# Mutational analysis of a minibinder against a GRAM domain-containing protein

The target was a GRAM domain-containing protein from Halanaerobium.

Target sequence: MQFFNQQTMTLLVPVLLVVLYFTIKNHLNKIKSKRAEELFTNYHKDRILYFSKEVDYLGRESIGKRNIVKNGSLLLTPDELHFLRWGPKEELIIPLENIKKVEEVNSFLGVNKNKAILKIEFNDQNGELDSAAWSIDNMHAWMESLKNHTSN

Starting binder sequence: SKSEKKAKVKAILLKFLEDNSDGKIDFDDLEKLFLKVIAVAVFDDDDFDFSSENFNFTEEQEDKLFEKFEIILEAPENNDDFSLEDFAKELLN

Predicted structure:
């Protein structure tokens, strides 16, 4: 008991906070992986053209910008582009037939990246023009596949 | 209140250290500590039920965790903008 007086216990609190930091980080990473796996397993493996577990979702013109640090997963099939934000959970599913333009840009909604940004212009479910953007590793492969599977 | 929440979290941490003063820390005890701290800090619930060893948060609870701590996911090992003080602030606010 003398070794754990109030002063000694107070000095150990910062150490415990470091342990909690990593515990919380690991738990959040487990949730991230679970939600990325849910997206991936929603499709037959032979239908998946590209899958990026971690992308920066920059937002949607009709809704506004989002947190630009790795916040979701992106999946491409011959029929649709499917984005899943891990938390707060948000989905964007764009049928490829509704895509009007696929382009590389340097900024979106006032956000600049050191990496190229994939911008998709599309008609929403009401037929109105909208846009969304992501920063993705391996951008050129994504661009090529999207262009090959859209009307243009 | 925020000052009551901070006092409750600190009390949880100090009691954990007292209960484990022999240096034997079980990973199950760390998970229970995590759940107790989260229940108070994120859900404002100091009576949260921990009856299941395989506790899983609901989607709504998971979303609250992301909302509270999303900056932790943005702070990989080389991020100089995040500190223990910032973490304590996020946990207690």
């Amino acid at each position: 008991m003398q070794f754990f007086n109030q002063q000694t216990m107070t000095l150990l609190v910062p150490v415990l906070l470091v342990v909690l930091y990593f515990t919380i980080k690991n738990h959040l990473n487990k949730i991230k992986s679970k939600r990325a796996e849910e997206l991936f397993t929603n499709y037959h493996k032979d239908r998946i053209l590209y899958f990026s577990k971690e992308v920066d979702y920059l937002g949607r013109e009709s809704i506004g910008k989002r947190n630009i640090v790795k916040n979701g997963s992106l999946l491409l099939t011959p029929d649709e582009l499917h984005f899943l934000r891990w938390g707060p959970k948000e989905e964007l599913i764009i049928p490829l037939e509704n895509i009007k333009k696929v382009e590389e840009v340097n900024s979106f909604l006032g956000v600049n990246k050191n990496k190229a940004i994939l911008k998709i212009e599309f008609n929403d479910q009401n037929g109105e023009l909208d846009s969304a953007a992501w920063s993705i590793d391996n951008m050129h492969a994504w661009m090529e596949s999207l262009k090959n599977h859209t009307s243009n | 209140s925020k000052s009551e929440k901070k006092a409750k979290v600190k009390a949880i941490l100090l009691k954990f250290l007292e209960d484990n003063s022999d240096g034997k820390i079980d990973f199950d005890d760390l998970e229970k500590l995590f759940l107790k701290v989260i229940a108070v800090a994120v859900f404002d619930d100091d009576d949260f039920d921990f009856s299941s060893e395989n506790f899983n948060f609901t989607e709504e609870q998971e979303d609250k965790l992301f909302e509270k701590f999303e900056i932790i996911l943005e702070a990989p090992e080389n991020n100089d903008d995040f500190s223990l003080e910032d973490f304590a602030k996020e946990l207690l606010n």

All structures and outcomes below were computed predictions, not laboratory measurements.

## 1. E70N, I72A, L73H and L84I

In the starting binder, the first incumbent, I72 lay against target Y21 and K25, L73 against target L28, and L84 against target P14, L17 and V18; E70 had no stable partner. Mutating all four left the predicted interaction essentially alone, and the mutant was set aside. A72 and H73 lay near target V69 instead, while I84 retained target L17 and V18. Fresh contacts may have offset those lost.

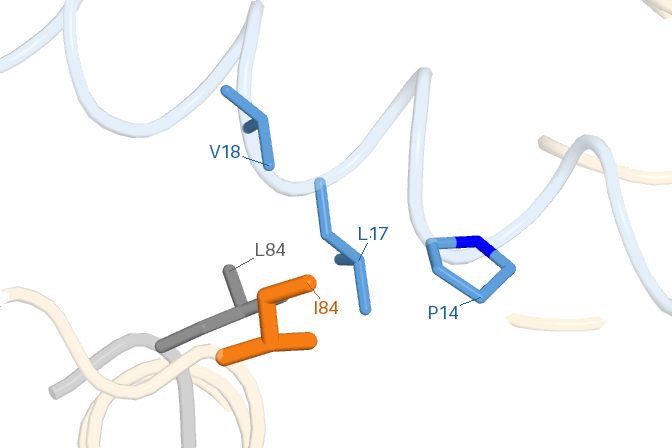
Binder L84I, with the old side chain gray, the new one orange, and target P14, L17 and V18 blue. These views use one predicted model apiece and draw its polar contacts as dashes; a bond that most other predictions lack is treated as absent in the text.

## 2. I72W

Here I72W was examined, enlarging the side chain beside target Y21 and K25. Predicted binding was unaffected, and the incumbent stood. The tryptophan kept only target Y21, so its extra bulk apparently added no useful packing.

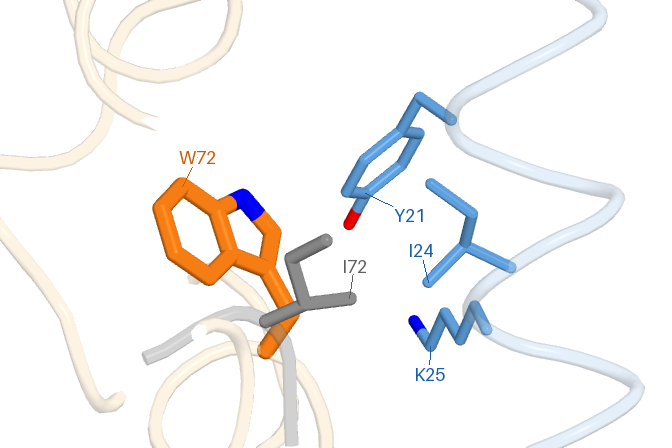
Binder I72W with target Y21, I24 and K25.

## 3. F57L

F57L removed an aromatic ring that reached from a binder loop to target H27. The mutant's modelled grip was no tighter or looser than the incumbent's, and F57 stayed. Leucine only grazed the histidine, suggesting that this contact contributed little.

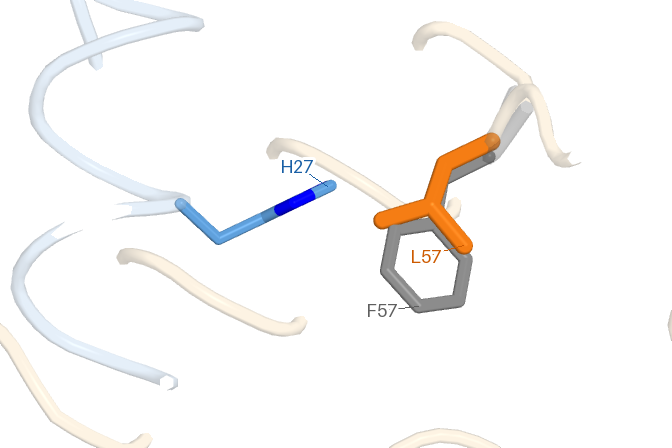
Binder F57L with target H27.

## 4. F34L, E59L, E74Q and L91E

Binder F34 had covered target T23, I24 and H27, and E59 had formed a salt bridge with target K89; E74 and L91 made only glancing contacts. In the computational screen, these mutations were predicted to weaken binding and were dropped. L34 met target L20 and T23, L59 lost the bridge, Q74 touched target V69, and E91 had no partner. The lost ion pair or the charge replacing a leucine at 91 could have been responsible, but neither was isolated.

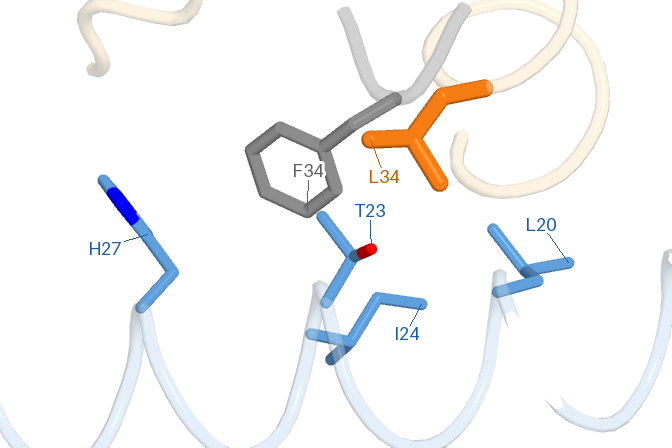
Binder F34L with target L20, T23, I24 and H27.

## 5. F16R

F16R put a charge in the binder's first helix, where phenylalanine had rested on target L16. The computed verdict was no effect, and the incumbent remained. Arginine found no lasting partner, but the binder shifted, bringing its F34 onto target L16 and V19, perhaps in compensation.

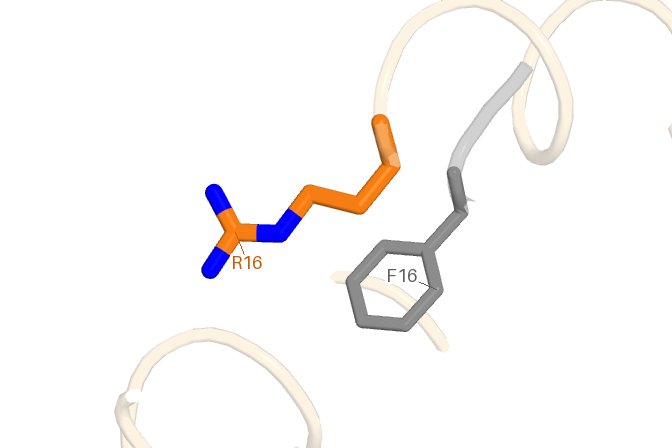
Binder F16R, with the old binder overlaid on the new pose and no target residue near enough to draw.

## 6. P76M

P76M replaced a proline in the binder's third helix that had no consistent target contact. Here the mutation raised predicted binding, and the mutant became the incumbent. Methionine reached target L17 and Y21, and the binder repositioned, its F27 gaining target V19 while its L13 and F16 left target L16. The flexible nonpolar side chain probably covered unused hydrophobic surface; removing proline may also have steadied the helix.

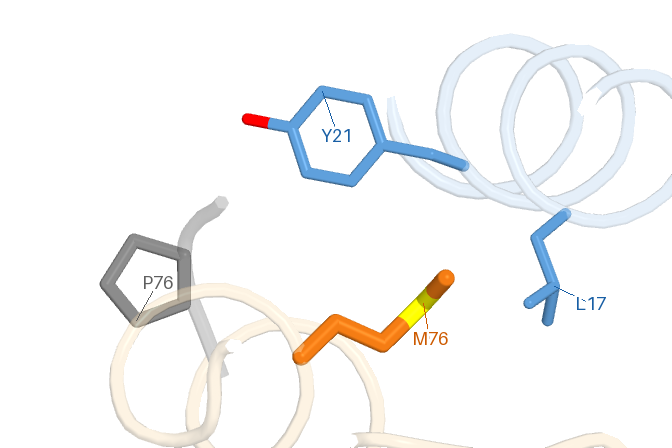
Binder P76M with target L17 and Y21, the old binder overlaid on the new pose.

## 7. M76F

M76F exchanged the new methionine, lying on target L17 and Y21, for an aromatic residue. The main finding was that it left the predicted interaction unchanged, so methionine was retained. Phenylalanine touched the same residues, suggesting that either large hydrophobic side chain suited the site.

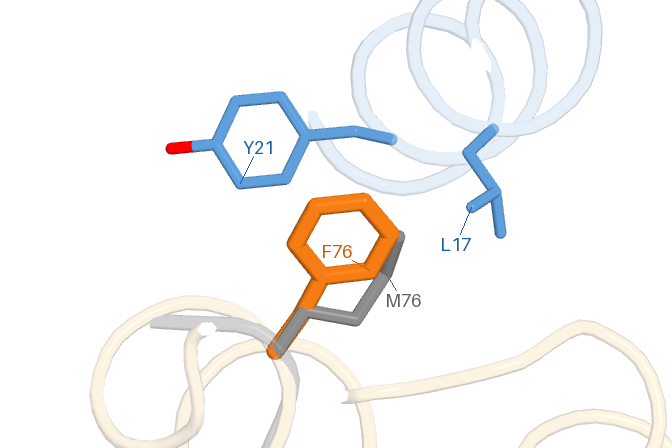
Binder M76F with target L17 and Y21.

## 8. E62Q

E62Q was examined next, neutralizing a glutamate paired with target K34 and R35. Predicted binding was diminished, and the mutation was discarded. Glutamine lay against target I31 but formed neither salt bridge. Because the two side chains are similar in size, the missing charge was the likely cause.

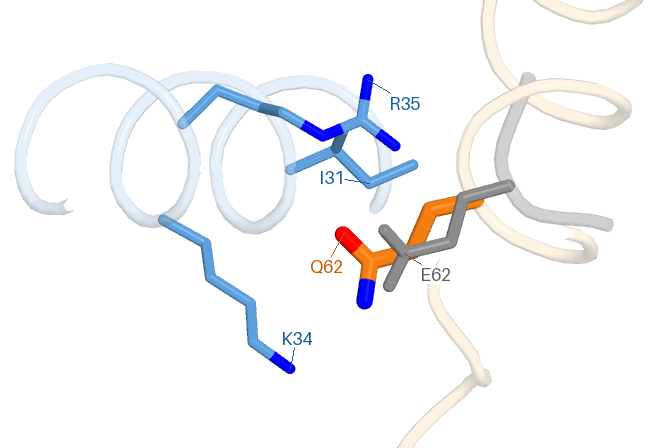
Binder E62Q with target I31, K34 and R35.

## 9. L35S, D63H, E77Q and L84F

In the incumbent, L35 contacted target T23 and H27, and D63 engaged target R35, P88 and the K89 backbone. Binder E77 hydrogen-bonded to target Y21, and L84 touched target V13 and L17. The mutant's predicted grip was far looser than before, and it was rejected. In a shifted pose, S35 lost contact, H63 kept only target P88, Q77 left target Y21, and F84 met target L17 and V18. Losing both packing and polar bonds probably mattered, though no single mutation could be blamed.

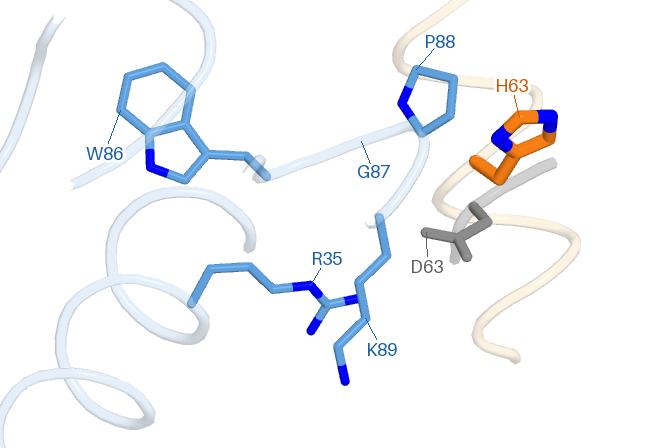
Binder D63H with target R35, W86, G87, P88 and K89.

## 10. E31S, L35N, D63W and F66M

Binder E31 and L35 had contacted target T23 and H27, D63 had paired with target R35, and F66 had nestled among target L28, I31, K32, W86 and G87. The screen predicted weaker binding for this combination, leaving the incumbent in place. As the pose moved, S31 and N35 disengaged, W63 lay along target W86 to P88 without the salt bridge, and M66 lost target G87. A small polar residue at binder position 35 again accompanied a decline, hinting that hydrophobic packing was useful there.

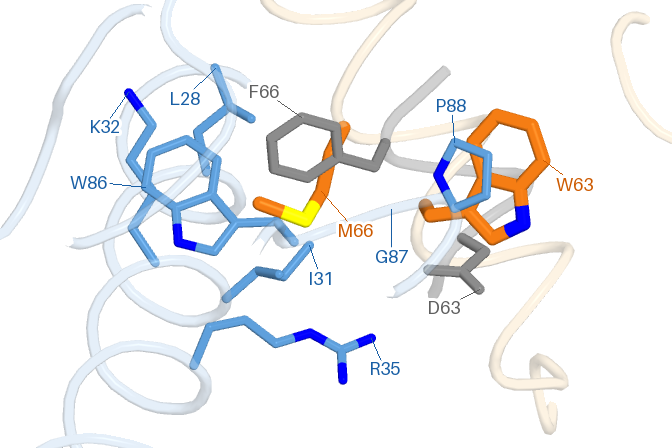
Binder F66M and D63W with target L28, I31, K32, R35 and W86 to P88.

## 11. D63K, F66L, L73E and L84Y

This mutant altered binder D63 and F66 beside the target's W86 to K89 loop, L73 on target Y21, I24 and K25, and L84 on target V13 and L17. The net predicted effect on binding was neutral, and it was not adopted. The binder shifted and K63 lost contact, but L66 kept the phenylalanine's partners, E73 formed a salt bridge with target K25, and Y84 met target P14 and L17. The new ion pair may have balanced the lost one.

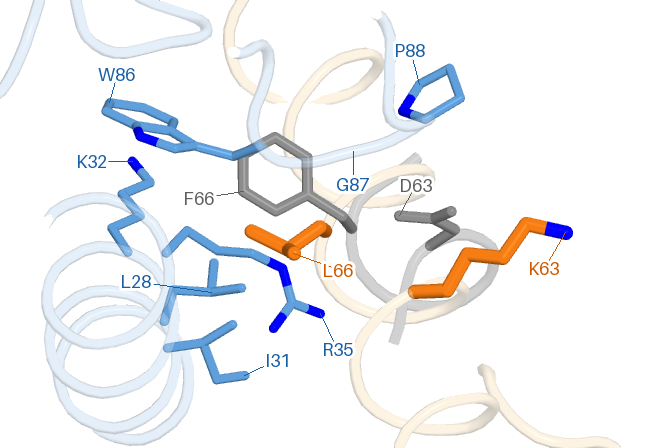
Binder F66L and D63K with target L28, I31, K32, R35 and W86 to P88.

## 12. I72F

I72F enlarged an isoleucine that now rested on target I24. Here the mutation lowered predicted binding and was not kept. Phenylalanine merely brushed target Y21, and binder M76 lost target L17. Since tryptophan had been tolerated earlier, the poor fit may have been specific to the pose adopted after P76M.

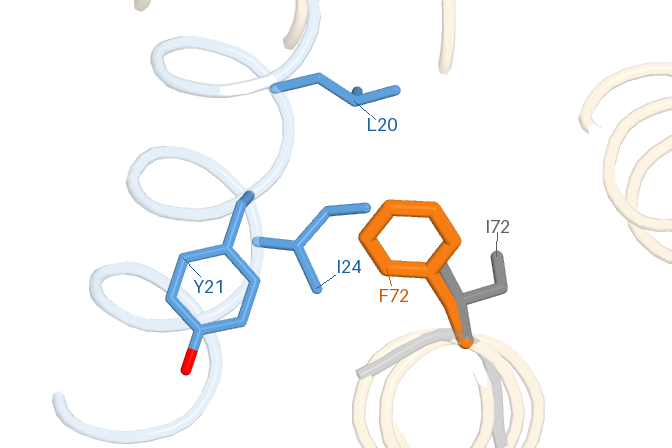
Binder I72F with target L20, Y21 and I24.

## 13. E77F

E77F replaced a glutamate that lay against target Y21 and hydrogen-bonded to it. The point to note was that it weakened the predicted interaction, so the incumbent held. Phenylalanine made no persistent contact, and binder M76 again lost target L17. The tyrosine apparently favored a hydrogen-bonding partner here over another ring.

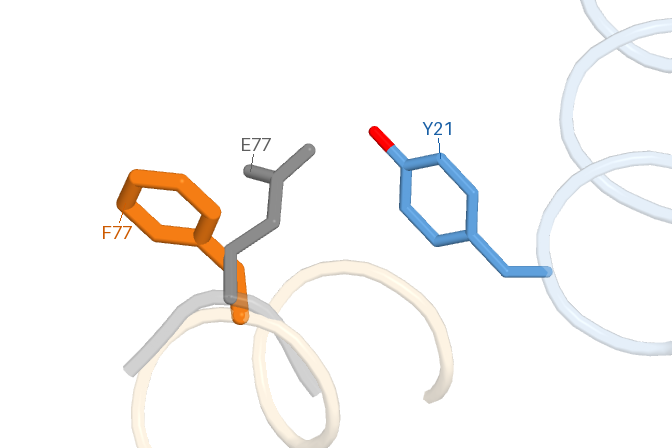
Binder E77F with target Y21.

## 14. F34L, L35M, E62D and F66W

These mutations were examined together. Binder F34 had touched target L16, V19 and L20, L35 had met target T23 and H27, E62 had paired with target K34 and R35, and F66 had sat between the target's helix and loop. Predicted binding was enhanced, and the mutant became the incumbent.

L34 and M35 kept their predecessors' partners. D62 lost target R35 but held K34, touched I31 and hydrogen-bonded to H27. W66 added a hydrogen bond to the target G87 backbone, which a phenylalanine ring cannot supply. The new hydrogen bonds plausibly helped, although no mutation was tested alone.

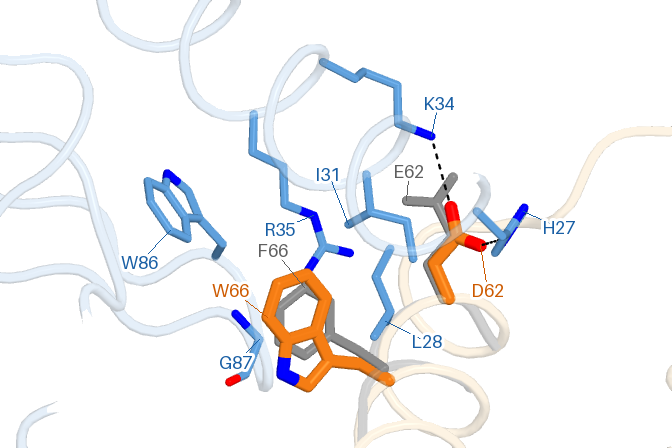
Binder F66W and E62D with target H27, L28, I31, K34, R35, W86 and G87.

## 15. E59D

E59D shortened a residue that paired with target K89, made a backbone hydrogen bond with target R35, and lay near the like-charged target E38. The expected grip was neither tighter nor looser, and E59 stayed. Aspartate added a salt bridge to target R35 but remained near E38. The contacts did not explain why that bridge brought no gain.

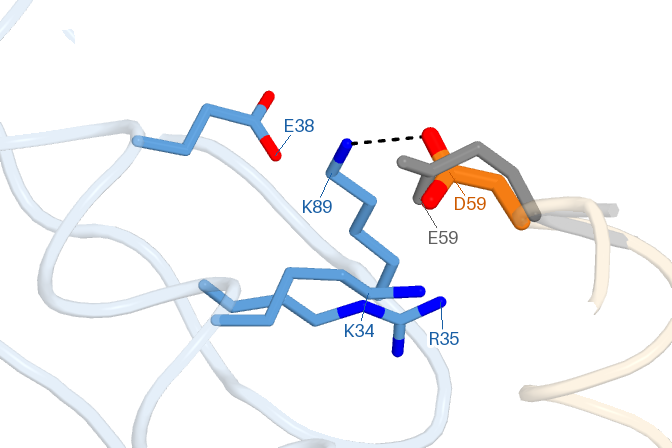
Binder E59D with target K34, R35, E38 and K89.

## The resulting design and the target's preferences

The best design was mutant 14, carrying F34L, L35M, E62D, F66W and P76M. It was predicted to bind far better than the starting binder, with a confidently modelled interface.

Final binder sequence: SKSEKKAKVKAILLKFLEDNSDGKIDFDDLEKLLMKVIAVAVFDDDDFDFSSENFNFTEEQDDKLWEKFEIILEAMENNDDFSLEDFAKELLN

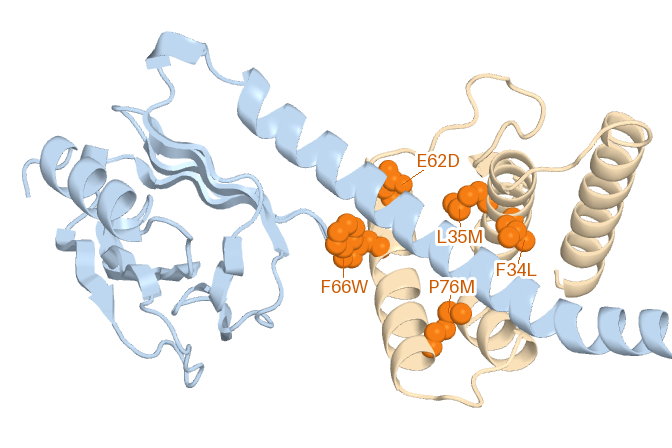
The final complex, with the target pale blue, the binder pale orange, and side chains that differ from the start as orange spheres.

The predictions favored hydrophobic coverage of the target helix from V13 to I31, supplied by binder positions 27, 34, 35, 69, 72, 73, 76, 84 and 87. The clearest preference was for methionine or phenylalanine at 76, against target L17 and Y21. They also favored an acid at 62 near target K34 and a hydrogen-bonding glutamate at 77. At the target's W86 to K89 loop, the best design placed tryptophan at 66 and acids at 59 and 63, although none was shown individually to be necessary.

The predictions argued against neutralizing binder position 62, or placing phenylalanine at 72 or 77 alongside M76. Less certainly, because the evidence came from combined mutations, they also disfavored small polar residues at 35.